# Tuning a nanobody against a bacterial methyltransferase domain

The surface this nanobody covers is built mostly from beta strands, with a helix on one side and the ends of the chain nearby. Hydrophobic side chains lie among charged ones here, many of them lysines. The target is a methyltransferase type 11 domain-containing protein from bacteria.

Target sequence: MDIIVLSNVLEHIQNRIDFLKKLSKLSDKFLIRVPMFNRDWITLYKKELGVEWRLDKTHYVEYTLESFTKELKEAGLSIIKYDVKFGEIYSICKVRENNE

Starting nanobody: QVQLQESGGGLVQAGGSLRLSCAASGSIFILDPMGWYRQAPGKQRELLASINIVGDADYADSVKDRFTISRDNAKNTVYLQINSLKPEDTAVYYCNSEEWRGVLDYDRYWGQGTQVTVSS

Predicted complex (target, then binder):
């Protein structure tokens, strides 16, 4: 039984949906860790003011739980279990069952 | 040991509605995913709907306009609202869920089923 581990990987990928779909052919289970945009009120305020707010300037994205859920759904994945620690989402995800 | 118990089935006239419930017991964990299947006599069991821990639901195309899945994580309970019922919806309806205790430590469970009978 194989599991794909993506620890601080997705935020550095531009074409994330295609990336996840290709990996889903290798395993139906994922461990994913990503940084949160809404980790504190200061990060949100910095973005509103137009100053640098990302943890790392090389990030294409930083997530809310909502935006992470939406992106996973577009990629055919579903969150099974998650935890939030130190402004990051740690998740176990599965490939969605067919809805034909 | 985890046990899933369905309820809310019964006899209903065509065009009617029922709300099915499935309560889980025997776990300290929030069960996920939770889903509903049905099986009519002589047919294969089919997936109707599933819902994950954050409330994101998927539906079979055949039922997505009539059925609604929801869950209460605190009670480890999943619901299926089934509207505009037709005689072809007559089946035993089964609840399914998984108990994830760790990254690769999980089991899948089925309820005993609840009968839904739709009269014309």
């Amino acid at each position: 039984m194989d599991i794909i581990v993506l620890s601080n990987v997705l935020e550095h990928i531009q074409n994330r949906i295609d990336f996840l779909k290709k990996l889903s052919k290798l395993s139906d289970k994922f461990l994913i860790r990503v940084p949160m945009f809404n980790r504190d009120w200061i990060t949100l305020y910095k973005k509103e003011l137009g100053v640098e707010w990302r943890l790392d300037k090389t990030h294409y994205v930083e997530y809310t739980l909502e935006s992470f859920t939406k992106e996973l759904k577009e990629a055919g994945l579903s969150i099974i279990k998650y935890d939030v620690k130190f402004g990051e989402i740690y998740s176990i995800c599965k490939v969605r069952e067919n809805n034909e | 040991q985890v046990q899933l118990q369905e309820s809310g089935g019964g006899l209903v006239q065509a065009g009617g509605s029922l709300r099915l419930s499935c309560a889980a017991s025997g776990s300290i964990f929030i069960l996920d995913p939770m889903g509903w299947y049905r099986q009519a006599p002589g047919k294969q069991r089919e997936l109707l709907a599933s819902i994950n821990i954050v409330g994101d639901a998927d539906y079979a195309d055949s039922v997505k306009d009539r059925f609604t899945i929801s869950r209460d994580n605190a009670k480890n309970t999943v619901y299926l609202q089934i509207n505009s019922l037709k005689p072809e919806d007559t089946a035993v309806y089964y609840c399914n869920s998984e108990e994830w205790r760790g990254v690769l430590d999980y089991d899948r469970y089925w309820g005993q089923g609840t009968q839904v009978t739709v009269s014309s």

Residues are numbered sequentially along each chain, without an antibody numbering scheme. Every structure and outcome here is computed, and none has been checked by experiment. Each mutant is made from the best design so far, the incumbent, and compared with it. Substitutions are always in the binder.

Mutant 1. Leu31Ile changes a CDR1 residue that has no consistent contact with the target. The calculation disfavors it, and the starting design remains the incumbent. The complex can no longer be modelled with confidence, a result the contacts do not explain.

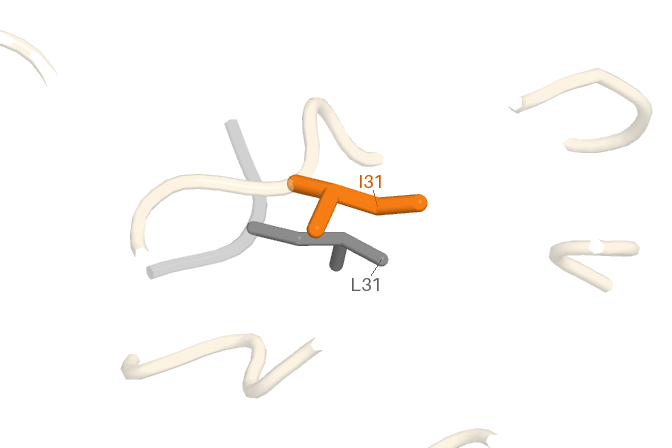
Leu31Ile, with no target residue near enough to draw; in all close-ups the old side chain is gray, the new one orange and target residues blue. Here and below, any dashes link polar atoms that lie close in one sampled model; the text follows the consensus of the predictions, so the two can differ.

Mutant 2. Tyr106Trp replaces a CDR3 tyrosine that lies against the target's Lys29 and hydrogen bonds to it. The substitution is predicted to diminish binding. No reliable binding arrangement emerges. Tryptophan is bulkier and lacks the hydroxyl, so it may be a poorer partner for the lysine.

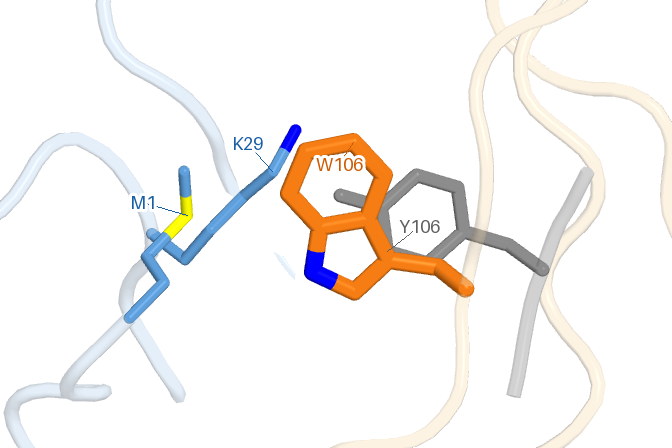
Tyr106Trp with the target's Met1 and Lys29.

Mutant 3. Phe29Trp in CDR1 comes together with Tyr59Ser in CDR2. The phenylalanine only grazes the target's Lys81, and the tyrosine has no lasting contact. This pair is disfavored by the calculation. The nanobody's placement becomes uncertain, and the sparse original contacts do not say which substitution is responsible.

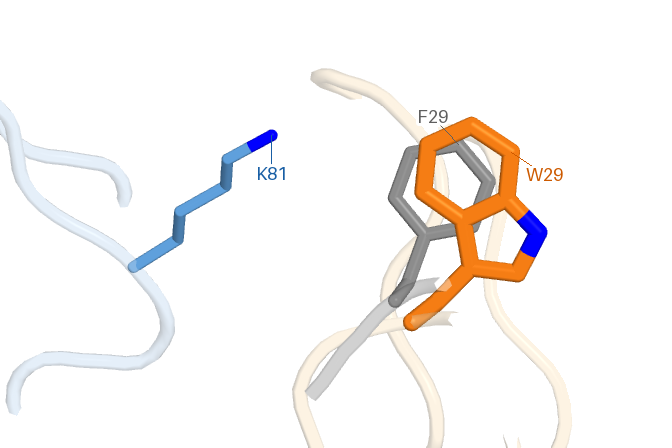
Phe29Trp with the target's Lys81.

Mutant 4. Arg108Lys keeps the positive charge of a CDR3 residue that forms a salt bridge with the target's Glu97. Predicted binding falls, and the modelled complex is too uncertain to interpret. Lysine's shorter reach and single amino group may substitute poorly for arginine's broad guanidinium group.

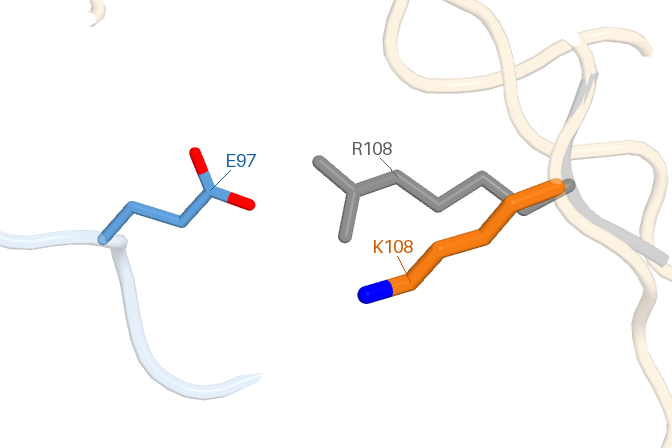
Arg108Lys, overlaid on the earlier design's pose, with the target's Glu97.

Mutant 5. Asn52Arg and Trp100Tyr alter CDR2 and CDR3 at once. Asn52 hydrogen bonds to the target's Ser78 and the backbone of Ile79. Trp100 rests against the target's Lys29, Ile80 and Ile92, while its backbone hydrogen bonds to Lys81. The calculation disfavors the combination and finds no dependable way to dock it. A much longer side chain at 52 or a smaller ring at 100 could each disturb the fit.

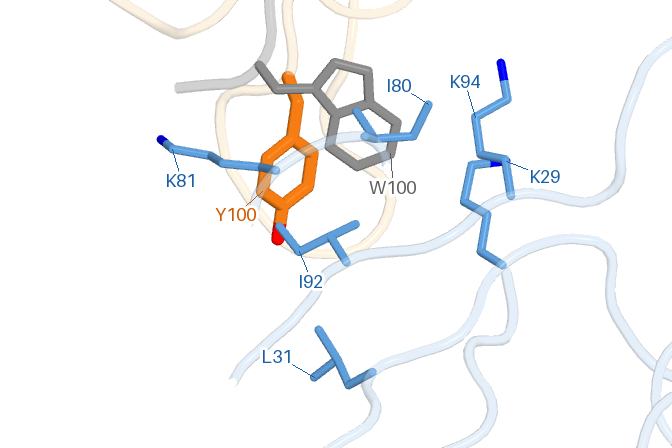
Trp100Tyr, overlaid on the earlier design's pose, with the target's Lys29, Ile80, Lys81 and Ile92 among the residues drawn.

Mutant 6. Asn52Ser puts a small hydroxyl in place of the amide that bonds to the target's Ser78 and Ile79 backbone. It is predicted to diminish binding, with no trustworthy model of the complex. Serine can form hydrogen bonds, but it may be too short to make the same ones.

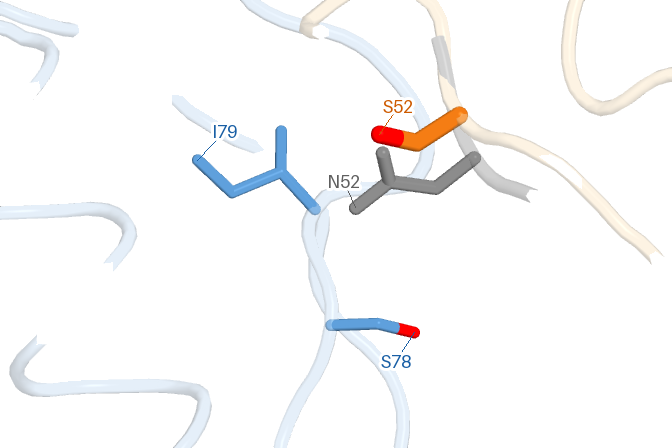
Asn52Ser with the target's Ser78 and Ile79.

Mutant 7. Asn52Glu offers the same target residues, Ser78 and Ile79, a longer and negatively charged side chain. The calculation disfavors this mutant and leaves its position unresolved. A carboxylate cannot donate a hydrogen bond, which would matter if asparagine's partner is a backbone carbonyl.

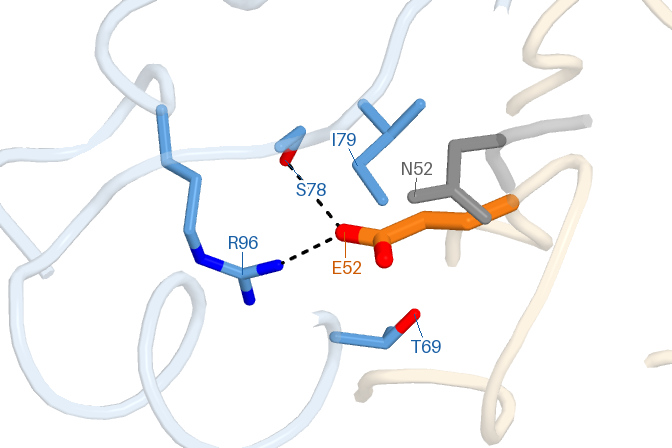
Asn52Glu with the target's Thr69, Ser78, Ile79 and Arg96.

Mutant 8. Trp100Tyr now appears alone, changing the ring that covers the target's Lys29, Ile80 and Ile92. Predicted binding drops, again without a credible complex. This substitution is thus enough to hurt on its own, probably because tyrosine covers less of the hydrophobic patch than tryptophan does.

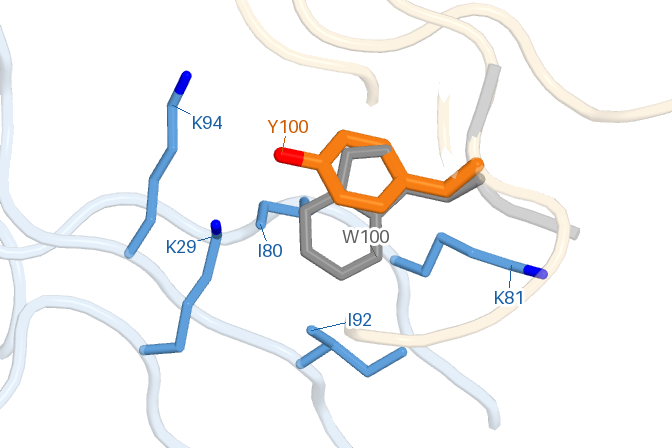
Trp100Tyr with the target's Lys29, Ile80, Lys81, Ile92 and Lys94.

Mutant 9. Pro33Leu replaces a CDR1 proline that sits against the target's Ile80. The calculation favors it, and this mutant becomes the incumbent. Leu33 keeps the Ile80 contact, while the binder's Asp32 gains a salt bridge to the target's Lys81 and Val103 reaches the target's Ile3 and Lys29. Trp100 loses touch with Lys29, and Arg108 gives up its bridge to Glu97. Leucine may fit the isoleucine better, or removing the rigid proline may let the loop settle.

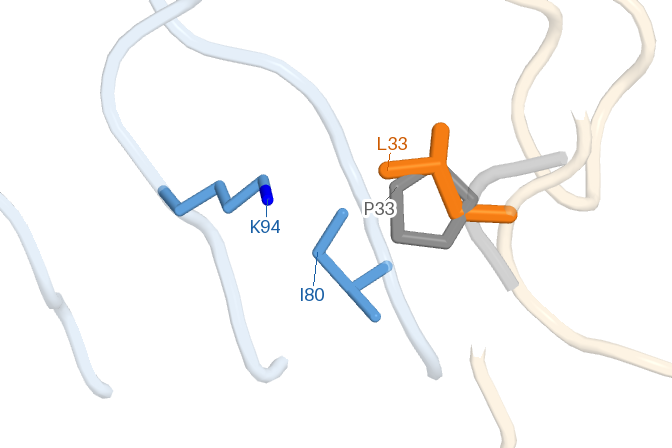
Pro33Leu with the target's Ile80 and Lys94.

Mutant 10. Asp56Asn is paired with Trp100Leu. In CDR2, Asp56 touches the target's Thr69 and Lys73 and forms salt bridges with Lys73 and Arg96. Trp100 now lies against the target's Ile80, Ile92 and Lys94. The pair is predicted to diminish binding sharply, and no convincing complex remains. Losing a charge and losing a large ring are both plausible causes, but they cannot be separated here.

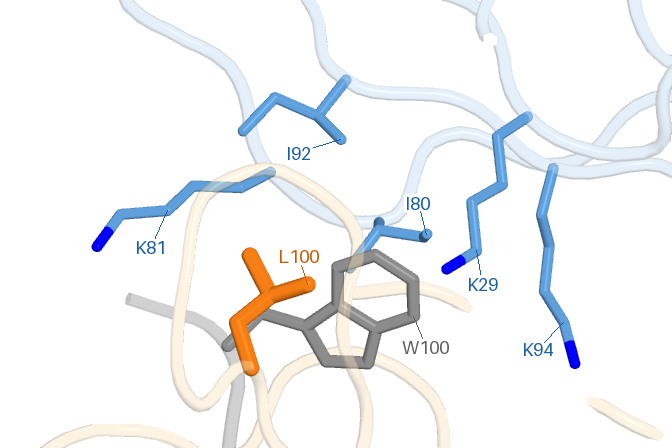
Trp100Leu with the target's Lys29, Ile80, Lys81, Ile92 and Lys94.

Mutant 11. Asp56Phe puts an aromatic ring where the aspartate meets the target's Thr69, Lys73 and Arg96. It is disfavored by the calculation. Phe56 retains the Thr69 contact but has no salt bridges. The binder's Asn52 also loses the target's Ser78, and Ile53 loses Ile79 and Tyr82. New hydrogen bonds, from the binder's Leu47 backbone to the target's Asn99 and from Asp58 to Ser78, do not compensate. This basic corner seems to want a negative charge, consistent with the previous mutant.

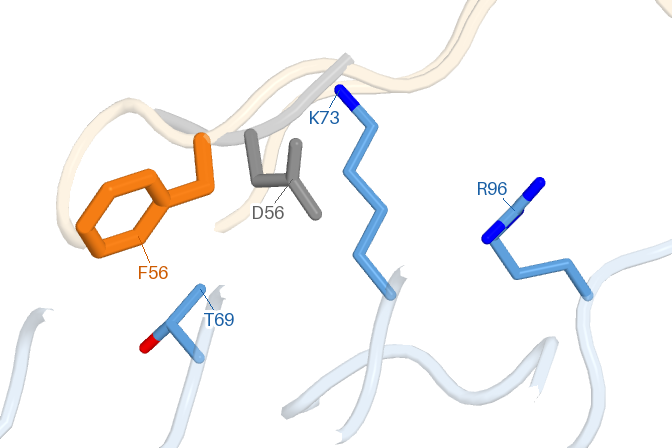
Asp56Phe with the target's Thr69, Lys73 and Arg96.

Mutant 12. Asp58Glu in CDR2 accompanies Leu104Tyr in CDR3. The aspartate lies against the target's Arg96, and the leucine against its Ile3. Together they are predicted to boost binding, and both pass into the new incumbent. Glu58 keeps Arg96, forms a salt bridge with the target's Lys94, and hydrogen bonds to Ser78 and the Glu97 backbone. Tyr104 keeps Ile3 and hydrogen bonds to the target's Met1 backbone. Elsewhere, the binder's Tyr59 backbone bonds to the target's Asn98, Trp100 regains Lys29, and Asp32 shifts from Ile80 toward Lys81, while Asn52 loses Ser78 and Ile53 loses Ile79. Extra reach may help at both positions, though this mutant cannot divide the credit.

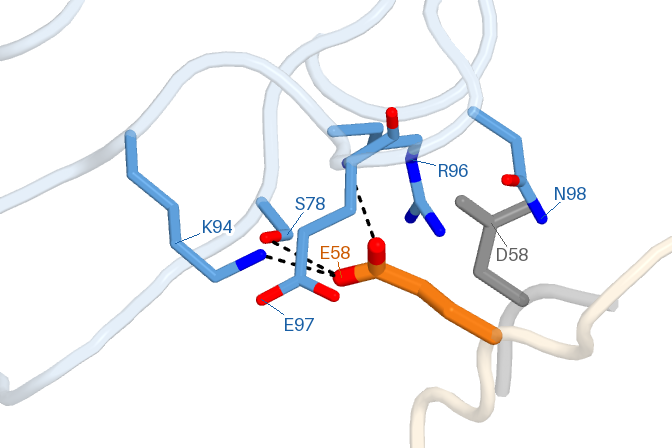
Asp58Glu with the target's Ser78, Lys94, Arg96, Glu97 and Asn98.

Mutant 13. Tyr104Phe removes the hydroxyl from the ring that touches the target's Ile3 and bonds to its Met1 backbone. The calculation disfavors the substitution, so tyrosine stays. Phe104 still meets Ile3, but the hydrogen bond is gone, suggesting that the hydroxyl contributes something beyond the ring's packing.

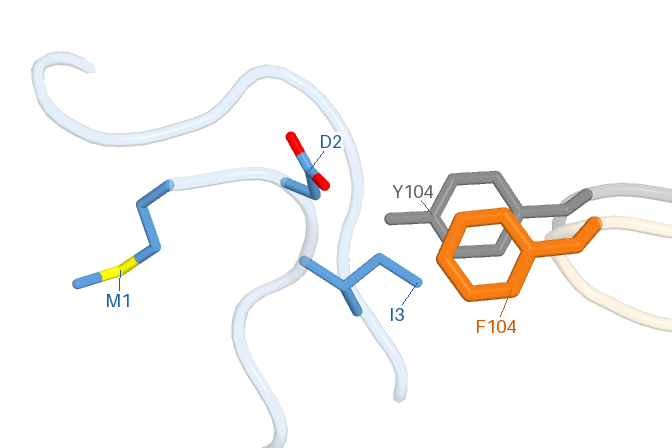
Tyr104Phe with the target's Met1, Asp2 and Ile3.

Mutant 14. Ile53Thr makes a CDR2 residue smaller and more polar where it leans on the target's Tyr82. Binding is predicted to improve, and Thr53 joins the incumbent. The threonine only brushes Tyr82, so the contacts offer no clear explanation. A polar group may simply suit a position that is partly exposed.

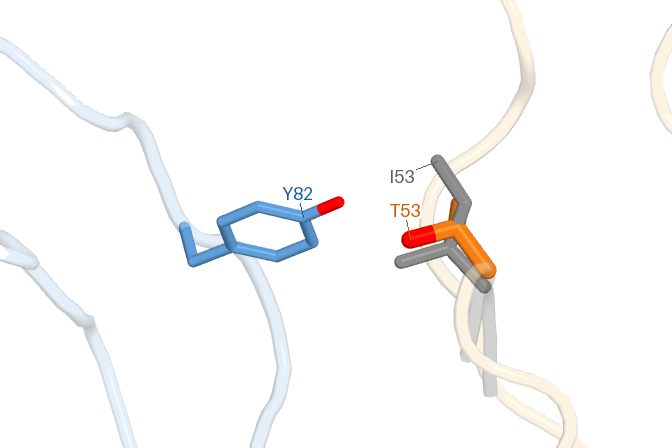
Ile53Thr with the target's Tyr82.

Mutant 15. Asn52Tyr and Tyr59Val both fall in CDR2. Asn52 hydrogen bonds to the target's Ile79 backbone, and the Tyr59 backbone to its Asn98. The calculation strongly disfavors the pair. Tyr52 spreads across the target's Ser78, Ile79 and Ile80 and bonds to Lys94, but the Ile79 backbone bond disappears, and Val59 hardly reaches Asn98. The binder's residues 56 to 58 find new hydrogen bonds, yet Leu33 loses Ile80, Asp56 loses Thr69 and Glu58 loses Ser78. The large ring may be displacing its neighbors, although the valine could share the blame.

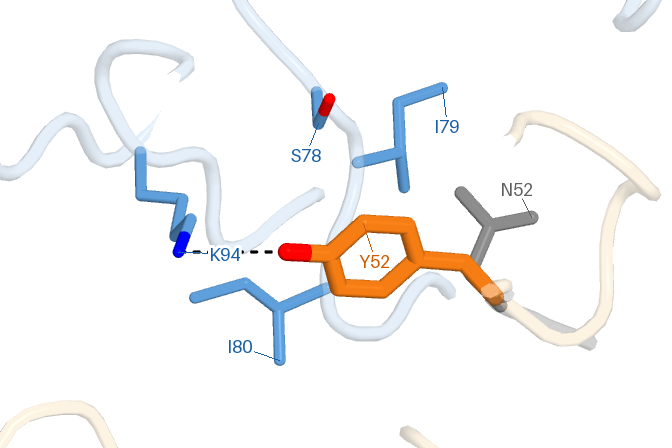
Asn52Tyr with the target's Ser78, Ile79, Ile80 and Lys94.

Mutant 16. Asn52Asp keeps the shape of the residue bonded to the target's Ile79 backbone but turns its amide into a carboxylate. Predicted binding falls steeply, and the nanobody has no well-defined placement. Since size hardly changes, the likely cause is the missing hydrogen bond donor or the added charge.

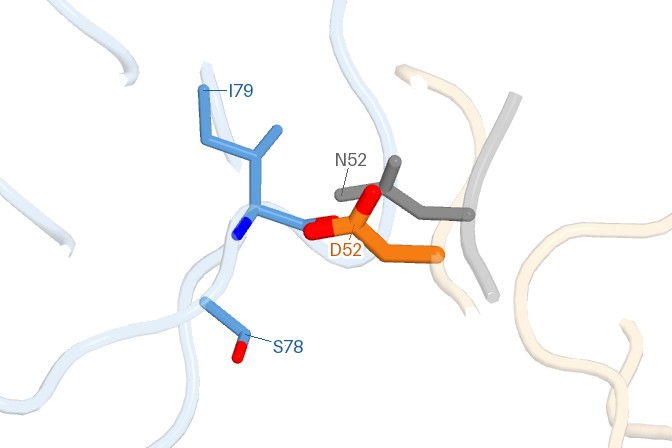
Asn52Asp with the target's Ser78 and Ile79.

Mutant 17. Phe29Ser and Leu31Ile change CDR1 residues that have no persistent target contact in the incumbent. The calculation is essentially indifferent, and the incumbent stands. Neither new residue engages the target. Leu31Ile alone was disfavored in the starting design, so its effect may depend on the surrounding sequence.

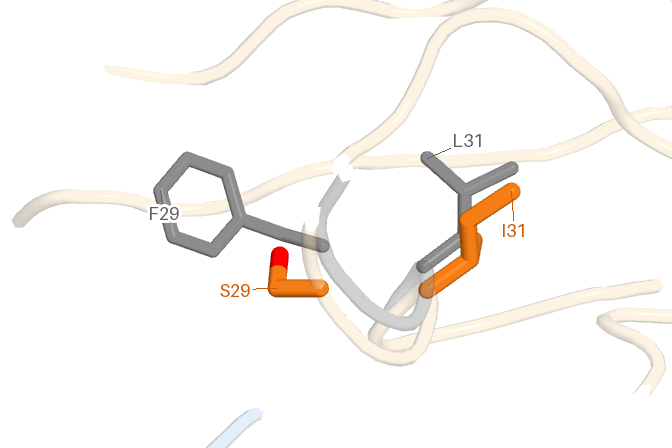
Phe29Ser and Leu31Ile, with no target residue near enough to draw.

The best design overall is mutant 14, which carries Pro33Leu, Ile53Thr, Asp58Glu and Leu104Tyr. It is predicted to bind far better than the start, although its modelled interface is only moderately confident.

Final nanobody: QVQLQESGGGLVQAGGSLRLSCAASGSIFILDLMGWYRQAPGKQRELLASINTVGDAEYADSVKDRFTISRDNAKNTVYLQINSLKPEDTAVYYCNSEEWRGVYDYDRYWGQGTQVTVSS

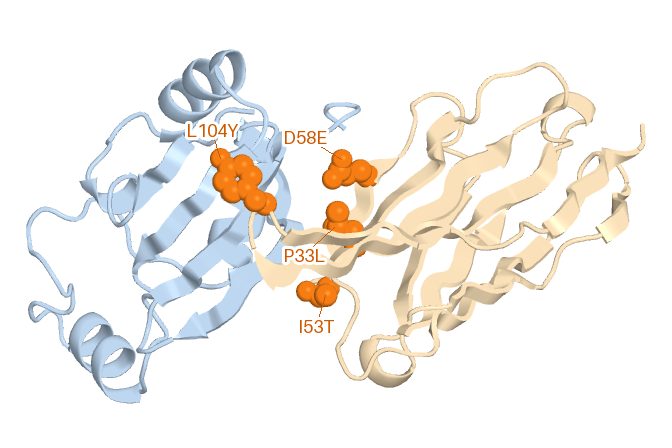
The final complex, with the target pale blue, the binder pale orange and the side chains that differ from the start as orange spheres.

What does this target want? The predictions favor hydrophobic cover for its Ile80 and Ile92, supplied by tryptophan at binder position 100, with leucine at 33 also against Ile80. The binder's Val54 covers the target's Leu65 and Tyr82, and Val103 and Tyr104 meet Ile3. Tyrosine is preferred to phenylalanine at 104, though its bond to the target's Met1 does not persist in the final model. At 53, threonine is preferred to isoleucine.

Around this core, the predictions favor acidic side chains facing the target's basic ones: Asp32 toward Lys81, Asp56 toward Arg96, and Glu58 toward Lys94 and Arg96. Acid is not welcome everywhere, however. Position 52 does best with a neutral asparagine bonded to the target's Ile79 backbone, and every mutant replacing it is disfavored. The binder's Asp61 also sits near the target's Glu100, a possible repulsion that remains untested.

The substitutions to avoid, according to the calculation, are those that shrink Trp100, remove the charge at 56 or replace Asn52. Even the conservative Tyr106Trp and Arg108Lys are disfavored in the starting design, so chemical similarity alone is a poor guide on this surface.